# An antibody interface with the TRAM domain of RimO

The target was the TRAM domain of RimO, the ribosomal protein uS12 methylthiotransferase, from Cutibacterium acnes. Its modelled binding site spanned several β-strands and the adjoining loops, including the end of the chain.

Target sequence: EDRIGTRGRVMVEEIDEAVIGRAEHQGPEVDGCVTLVDAAAVSVGDIVDVEFVGSDGVDLVARPAN

The starting binder was an antibody Fv: VH: QVQLVQSGAEVKKPGASVKVSCKASGYTFLLYFMEWVRQAPRQGLEWMGEILPILGLIRLNQKFKDRVTMTRDTSTSTVYMELSSLRSEDTAVYYCARLSGHGMFDYWGQGTLVTVSS VL: DIVMTQTPLSLSVTPGQPASISCRSSQSLLDSDGYTSLYWYLHKPGQPPQLLIYEVSNRYSGVPDRFSGSGSGTDFTLKISRVEAEDVGVYYCMQNLELPVTFGGGTKVEIK

The two are predicted to dock like this:
Amino acid sequence: EDRIGTRGRVMVEEIDEAVIGRAEHQGPEVDGCVTLVDAAAVSVGDIVDVEFVGSDGVDLVARPAN
Amino acid sequence: QVQLVQSGAEVKKPGASVKVSCKASGYTFLLYFMEWVRQAPRQGLEWMGEILPILGLIRLNQKFKDRVTMTRDTSTSTVYMELSSLRSEDTAVYYCARLSGHGMFDYWGQGTLVTVSS
Amino acid sequence: DIVMTQTPLSLSVTPGQPASISCRSSQSLLDSDGYTSLYWYLHKPGQPPQLLIYEVSNRYSGVPDRFSGSGSGTDFTLKISRVEAEDVGVYYCMQNLELPVTFGGGTKVEIK
């Protein structure tokens, strides 16, 4: 929630029905992941510049900044 | 395989409302913003706003914020755009489009002609 | 709001000849992450708009290589190296750096 409207980097950890990652920068969330929306082709291990646009419970939702 | 299929053309009188649907298939509906863009006759393209289905998050062009409502139905993978207090200037083709990575609108619906006439 | 200005308003082009369309934004489209949020669309009669170029110079999948984009900052160009009959339509530049998303006024390309 505090990160909504901010930018950061997300490392892609899982690609299934959704692209799931974690914020790479200092102090990742203690619990929860980042769901990446509007994703183009990405691979596990990619670091994506993002804008955080909301939260879904404990998890954040972000979109690629590019 | 990605498809956006919009509801059919509508004719409305000034002061009425119109609700245009856009049904998505071939991709994960919840995970992409859906954009709305219109084009009036002999005019350019005009962005109206967007909705992110997973959150129900809506961002609107300030020009329309008092007259536009956007909703989604996750069970049918459908977004709706409702424009109220219609004027003749609202006669246009209304498009939905999917926002994808790199900030691009990569897939577009076929368009819905809304005609406002007395 | 970022104003997008296209020139010319229309082009009449002999088949096989080049075409060039200019787009100018009222402020830089370079974001803090180094990306430039400039896009080109073609709107053919009877069809929805279709994406040609994203982020200034990248051709979208399936777009012929006779289309190329260039520019930086506030000045951008779309070039068609050899105009074909299927290229007829109205070309729009778009910015998606800031809301509201805005389009240029369009450039109509015709075959003479």

All structures and binding outcomes described here came from computation, and none was measured. Antibody residues carry the prefix H: or L: for the heavy or light chain and are numbered sequentially along each; target residues have no prefix. Each trial mutated the baseline, meaning the best design so far, and was compared with it.

## The heavy-chain loops

Trial 1 combined H:L57I/H102G/G103F with L:V101S and was expected to reduce affinity. It moved a side-chain branch in CDR-H2, shifted bulk along CDR-H3 and made CDR-L3 more polar. Neither the starting design nor this variant could be placed reliably on the target, so contacts offered no explanation.

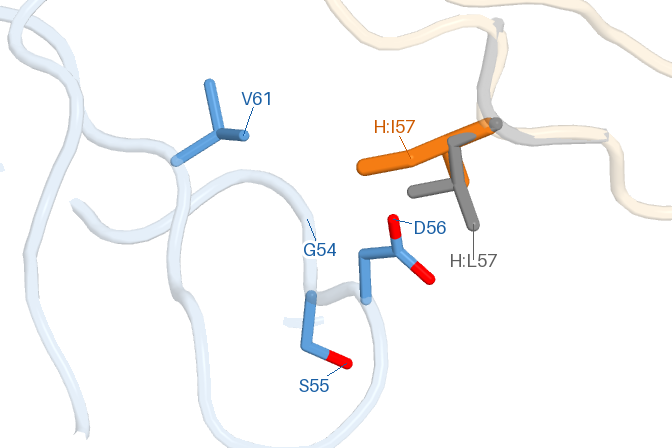
H:L57I with target G54, S55, D56 and V61, the old binder laid onto the new pose, showing the old side chain in gray, the new in orange and target residues in blue. Here and below, any dashes link polar atoms that lie close in one sampled model; the text follows the consensus of the predictions, so the two can differ.

In trial 2, H:S100Y/G101V was also expected to reduce affinity. Two small CDR-H3 residues became bulkier, which might have crowded or stiffened the loop, although the binding geometry remained uncertain.

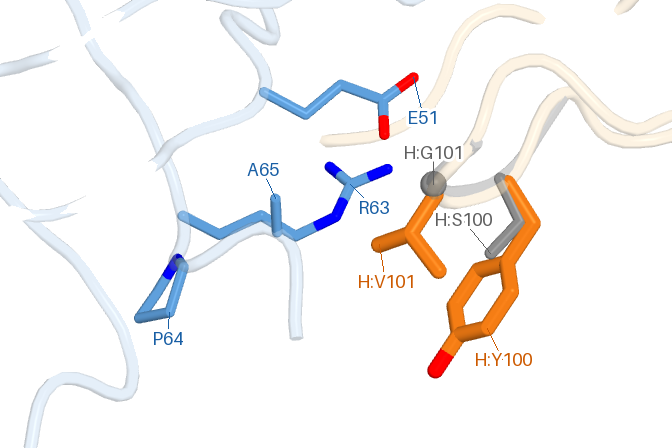
H:S100Y/G101V with target E51, R63, P64 and A65, the old binder superimposed on the new pose.

Trial 3 introduced H:L31H/F33V into CDR-H1, and lower affinity was predicted. A leucine became polar and an aromatic ring was removed. Lost hydrophobic surface was a possible cause, but there was no dependable pose to support it.

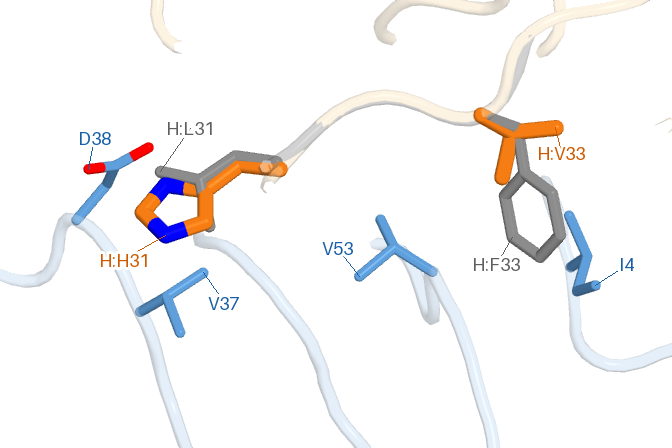
H:L31H/F33V with target I4, V37, D38 and V53, the old binder overlaid on the new pose.

H:H102M, alone in trial 4, was expected to reduce affinity. A flexible thioether was apparently a poor substitute for this CDR-H3 histidine, for reasons the unsettled model could not show.

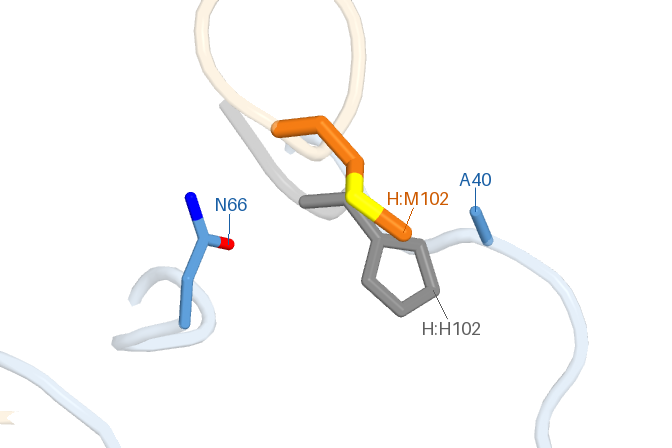
H:H102M with target A40 and N66.

For H:L57N/I58T in trial 5, the prediction was again reduced affinity. Two aliphatic CDR-H2 residues became polar, and the antibody still had no well-defined position on the target.

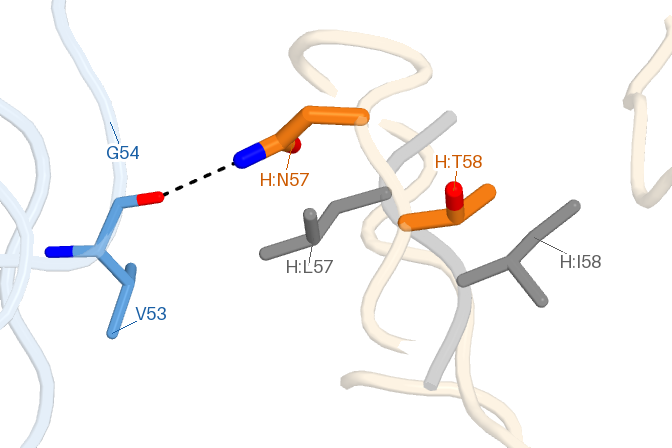
H:L57N/I58T with target V53 and G54.

Trial 6, H:H102N/G103L, probably reduced predicted affinity. It put an amide in CDR-H3 and replaced the flexible glycine beside it with leucine, but yielded no trustworthy contacts to interpret.

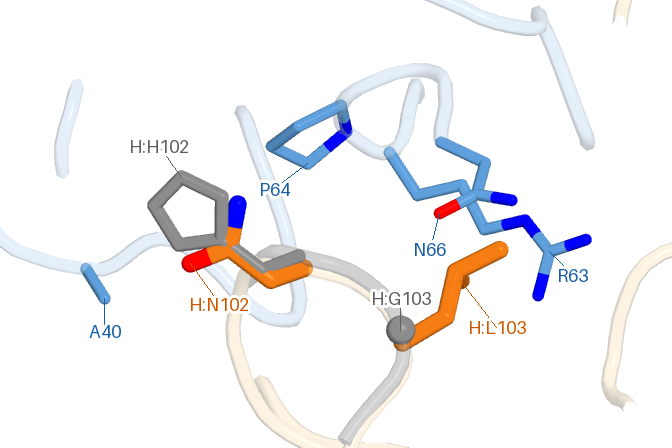
H:H102N/G103L with target A40, R63, P64 and N66.

Trial 7 joined H:L52N/I54L/H102P to L:D33N, with an expected reduction in affinity. CDR-H2 became more polar, CDR-H3 gained a rigid proline and CDR-L1 lost a charge. The pose stayed unresolved and no single mutation could be blamed. The starting design remained the baseline.

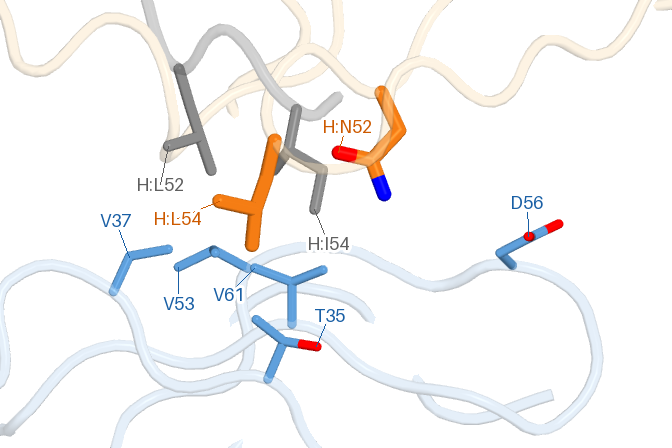
H:L52N/I54L with target T35, V37, V53, D56 and V61.

In trial 8, H:T28K/I54L was expected to enhance affinity slightly, and it became the baseline. The complex now had a credible geometry. H:K28 in CDR-H1 lay against E17, bringing a positive side chain to an acidic loop, while H:L54 in CDR-H2 met the hydrophobic V61. Both pairings made chemical sense, but their contributions were not separated.

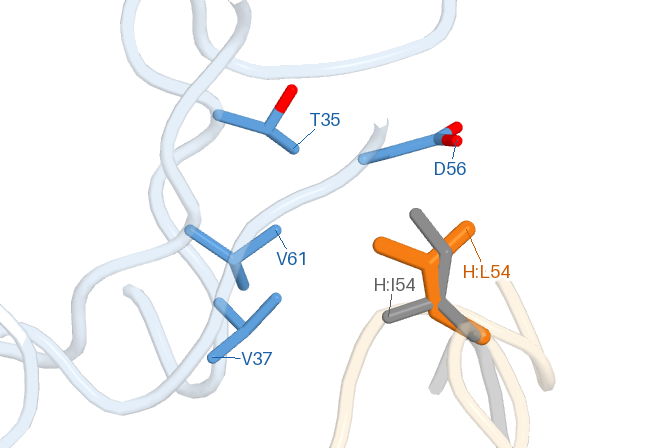
H:I54L with target T35, V37, D56 and V61.

## The light-chain edge

L:E55T, in trial 9, was expected to leave affinity about the same and was not kept. The CDR-L2 glutamate had grazed N66, whereas the shorter threonine made no consistent contact. Elsewhere, L:S32 gained a hydrogen bond to R7, while L:D31 lost its salt bridge with R7 and H:Y32 its hydrogen bond to the A39 backbone. These changes may have roughly balanced.

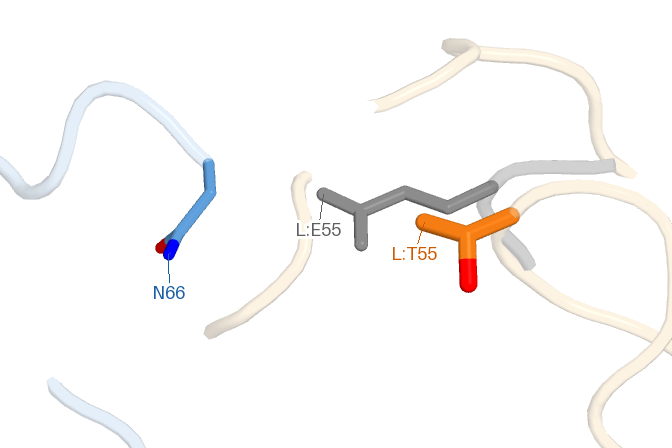
L:E55T with target N66.

Trial 10 paired H:K28T with L:S37Y, and predicted affinity hardly changed. In CDR-L1, where serine had only brushed N66, tyrosine rested against A65 and N66 and hydrogen-bonded to their backbones. H:F33 also gained packing against R63. However, the restored H:T28 scarcely reached E17, and H:Y32 lost its bond to A39. L:D33 lost both its salt bridge with R7 and its unfavorable proximity to D49. Gains plausibly offset losses, and the baseline stood.

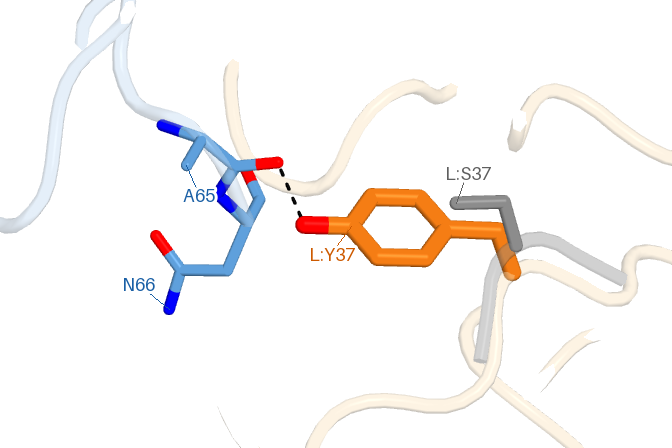
L:S37Y with target A65 and N66.

## CDR-L1 and the heavy-chain surface

Trial 11 combined H:L31M/L99I with L:L30T/S37N and was expected to enhance affinity greatly. All four mutations were carried forward. Like the leucine before it, H:M31 packed against A18 and shared a backbone hydrogen bond with D38. In CDR-H3, H:L99 had pressed against D38, whereas H:I99 only skimmed D38 and R63. Neither L:L30 nor L:T30 made a lasting target contact. The amide of L:N37 turned serine's marginal contact with N66 into a hydrogen bond, and H:F33 settled against R63.

The new bond and packing may have helped, although the same H:F33 contact had appeared in trial 10 without a net benefit. Changes in loop shape were also possible, and the gain could be assigned only to the set.

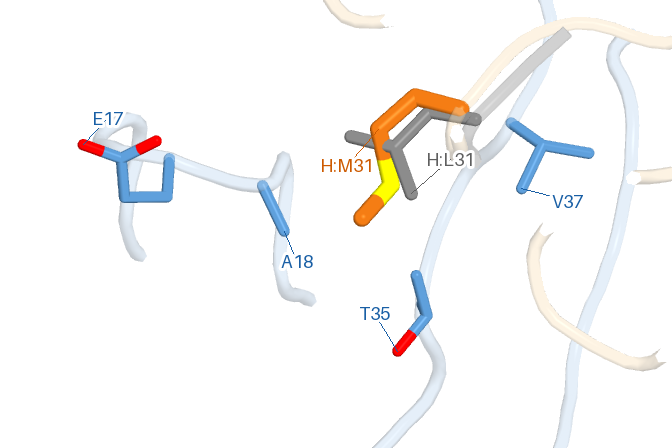
H:L31M with target E17, A18, T35 and V37.

H:H102G, alone in trial 12, was expected to enhance affinity and entered the baseline. Histidine had made glancing contact with N66; glycine lay lightly along P64, A65 and N66. Such faint contacts did not explain the gain, but removing the side chain may have let CDR-H3 fit more easily beside the target's end. That reading agreed with the predicted loss for methionine in trial 4. Glycine had also appeared in the unfavorable trial 1, but with three other mutations and on a different baseline.

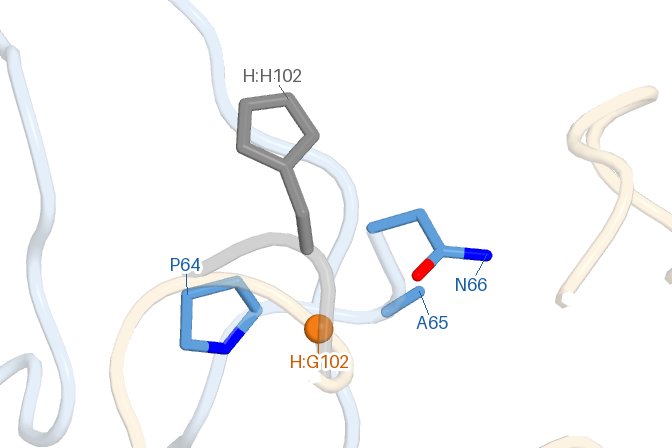
H:H102G with target P64, A65 and N66.

Trial 13, H:M31L/I99L/G102Q with L:N37Q, was expected to reduce affinity sharply and was discarded. It restored two leucines, returned a side chain to H:102 and lengthened the amide at L:37, which by then only grazed A65. The pose became unreliable, so the former contacts with A18, D38 and the target's end could not be followed. Crowding at H:102 would have fitted the earlier trials, but was not isolated here.

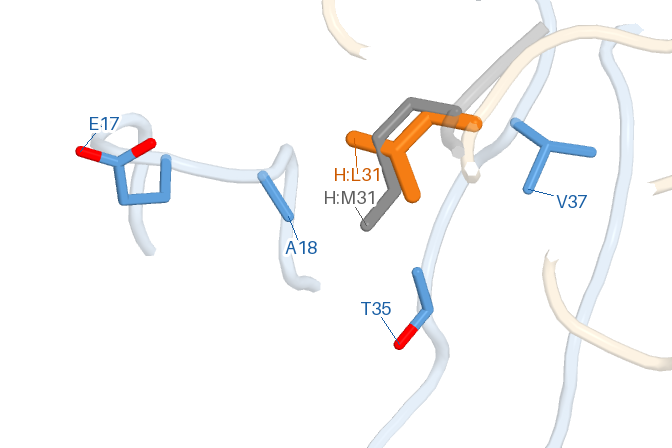
H:M31L with target E17, A18, T35 and V37.

With H:G56N and L:L29I in trial 14, affinity was expected to stay essentially unchanged. Neither position, in CDR-H2 and CDR-L1 respectively, engaged the target steadily before or after mutation. L:Y35 gained a hydrogen bond to N66 without evident benefit, and the baseline was retained.

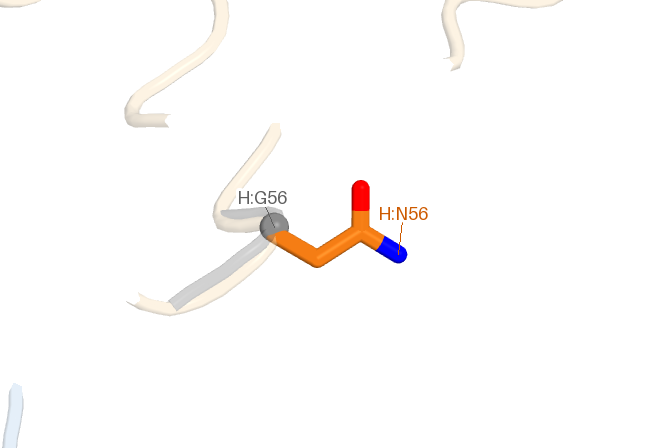
H:G56N, with no target residue close enough to be drawn.

## The interface as a whole

The best design was that of trial 12, carrying H:T28K/L31M/I54L/L99I/H102G and L:L30T/S37N. Its interface was modelled with confidence, and its predicted affinity was far above that of the start.

Final sequence: VH: QVQLVQSGAEVKKPGASVKVSCKASGYKFLMYFMEWVRQAPRQGLEWMGEILPLLGLIRLNQKFKDRVTMTRDTSTSTVYMELSSLRSEDTAVYYCARISGGGMFDYWGQGTLVTVSS VL: DIVMTQTPLSLSVTPGQPASISCRSSQSLTDSDGYTNLYWYLHKPGQPPQLLIYEVSNRYSGVPDRFSGSGSGTDFTLKISRVEAEDVGVYYCMQNLELPVTFGGGTKVEIK

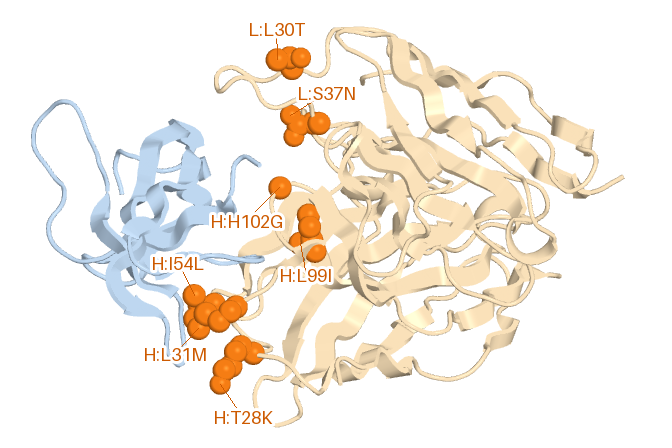
The final complex, with the target pale blue, the binder pale orange and side chains that differ from the start as orange spheres.

The predictions favored a hydrophobic center against the target's exposed valines. The ring of H:F33 covered V37, D38, V53 and R63, while H:L52 met V37, H:L54 and H:L55 met V61, and H:L57 met V53. Beside this patch, H:M31 rested on A18, the backbones of H:M31, H:F33 and H:G101 hydrogen-bonded to D38, and H:Y32 bonded to the A39 backbone.

Complementary charges surrounded the center. Salt bridges joined H:K28 to E17, H:E35 and H:E50 to R63, H:R59 to E51, and L:D31 and L:D33 to R7, although H:R59 and L:D33 also lay near the like charges of R63 and D49, respectively. L:Y35 hydrogen-bonded to D49 and, with L:E55, packed against N66. Most of these residues were never varied alone, so their roles were inferred from the model.

Overall, the predictions favored keeping the center nonpolar and the charges paired, with glycine at H:102 and, as a set, H:M31, H:I99, L:T30 and L:N37. They argued against methionine at H:102 and, with the weaker evidence of combined mutations, against polar replacements for the CDR-H2 leucines, loss of the H:F33 ring and added bulk from H:100 to H:103.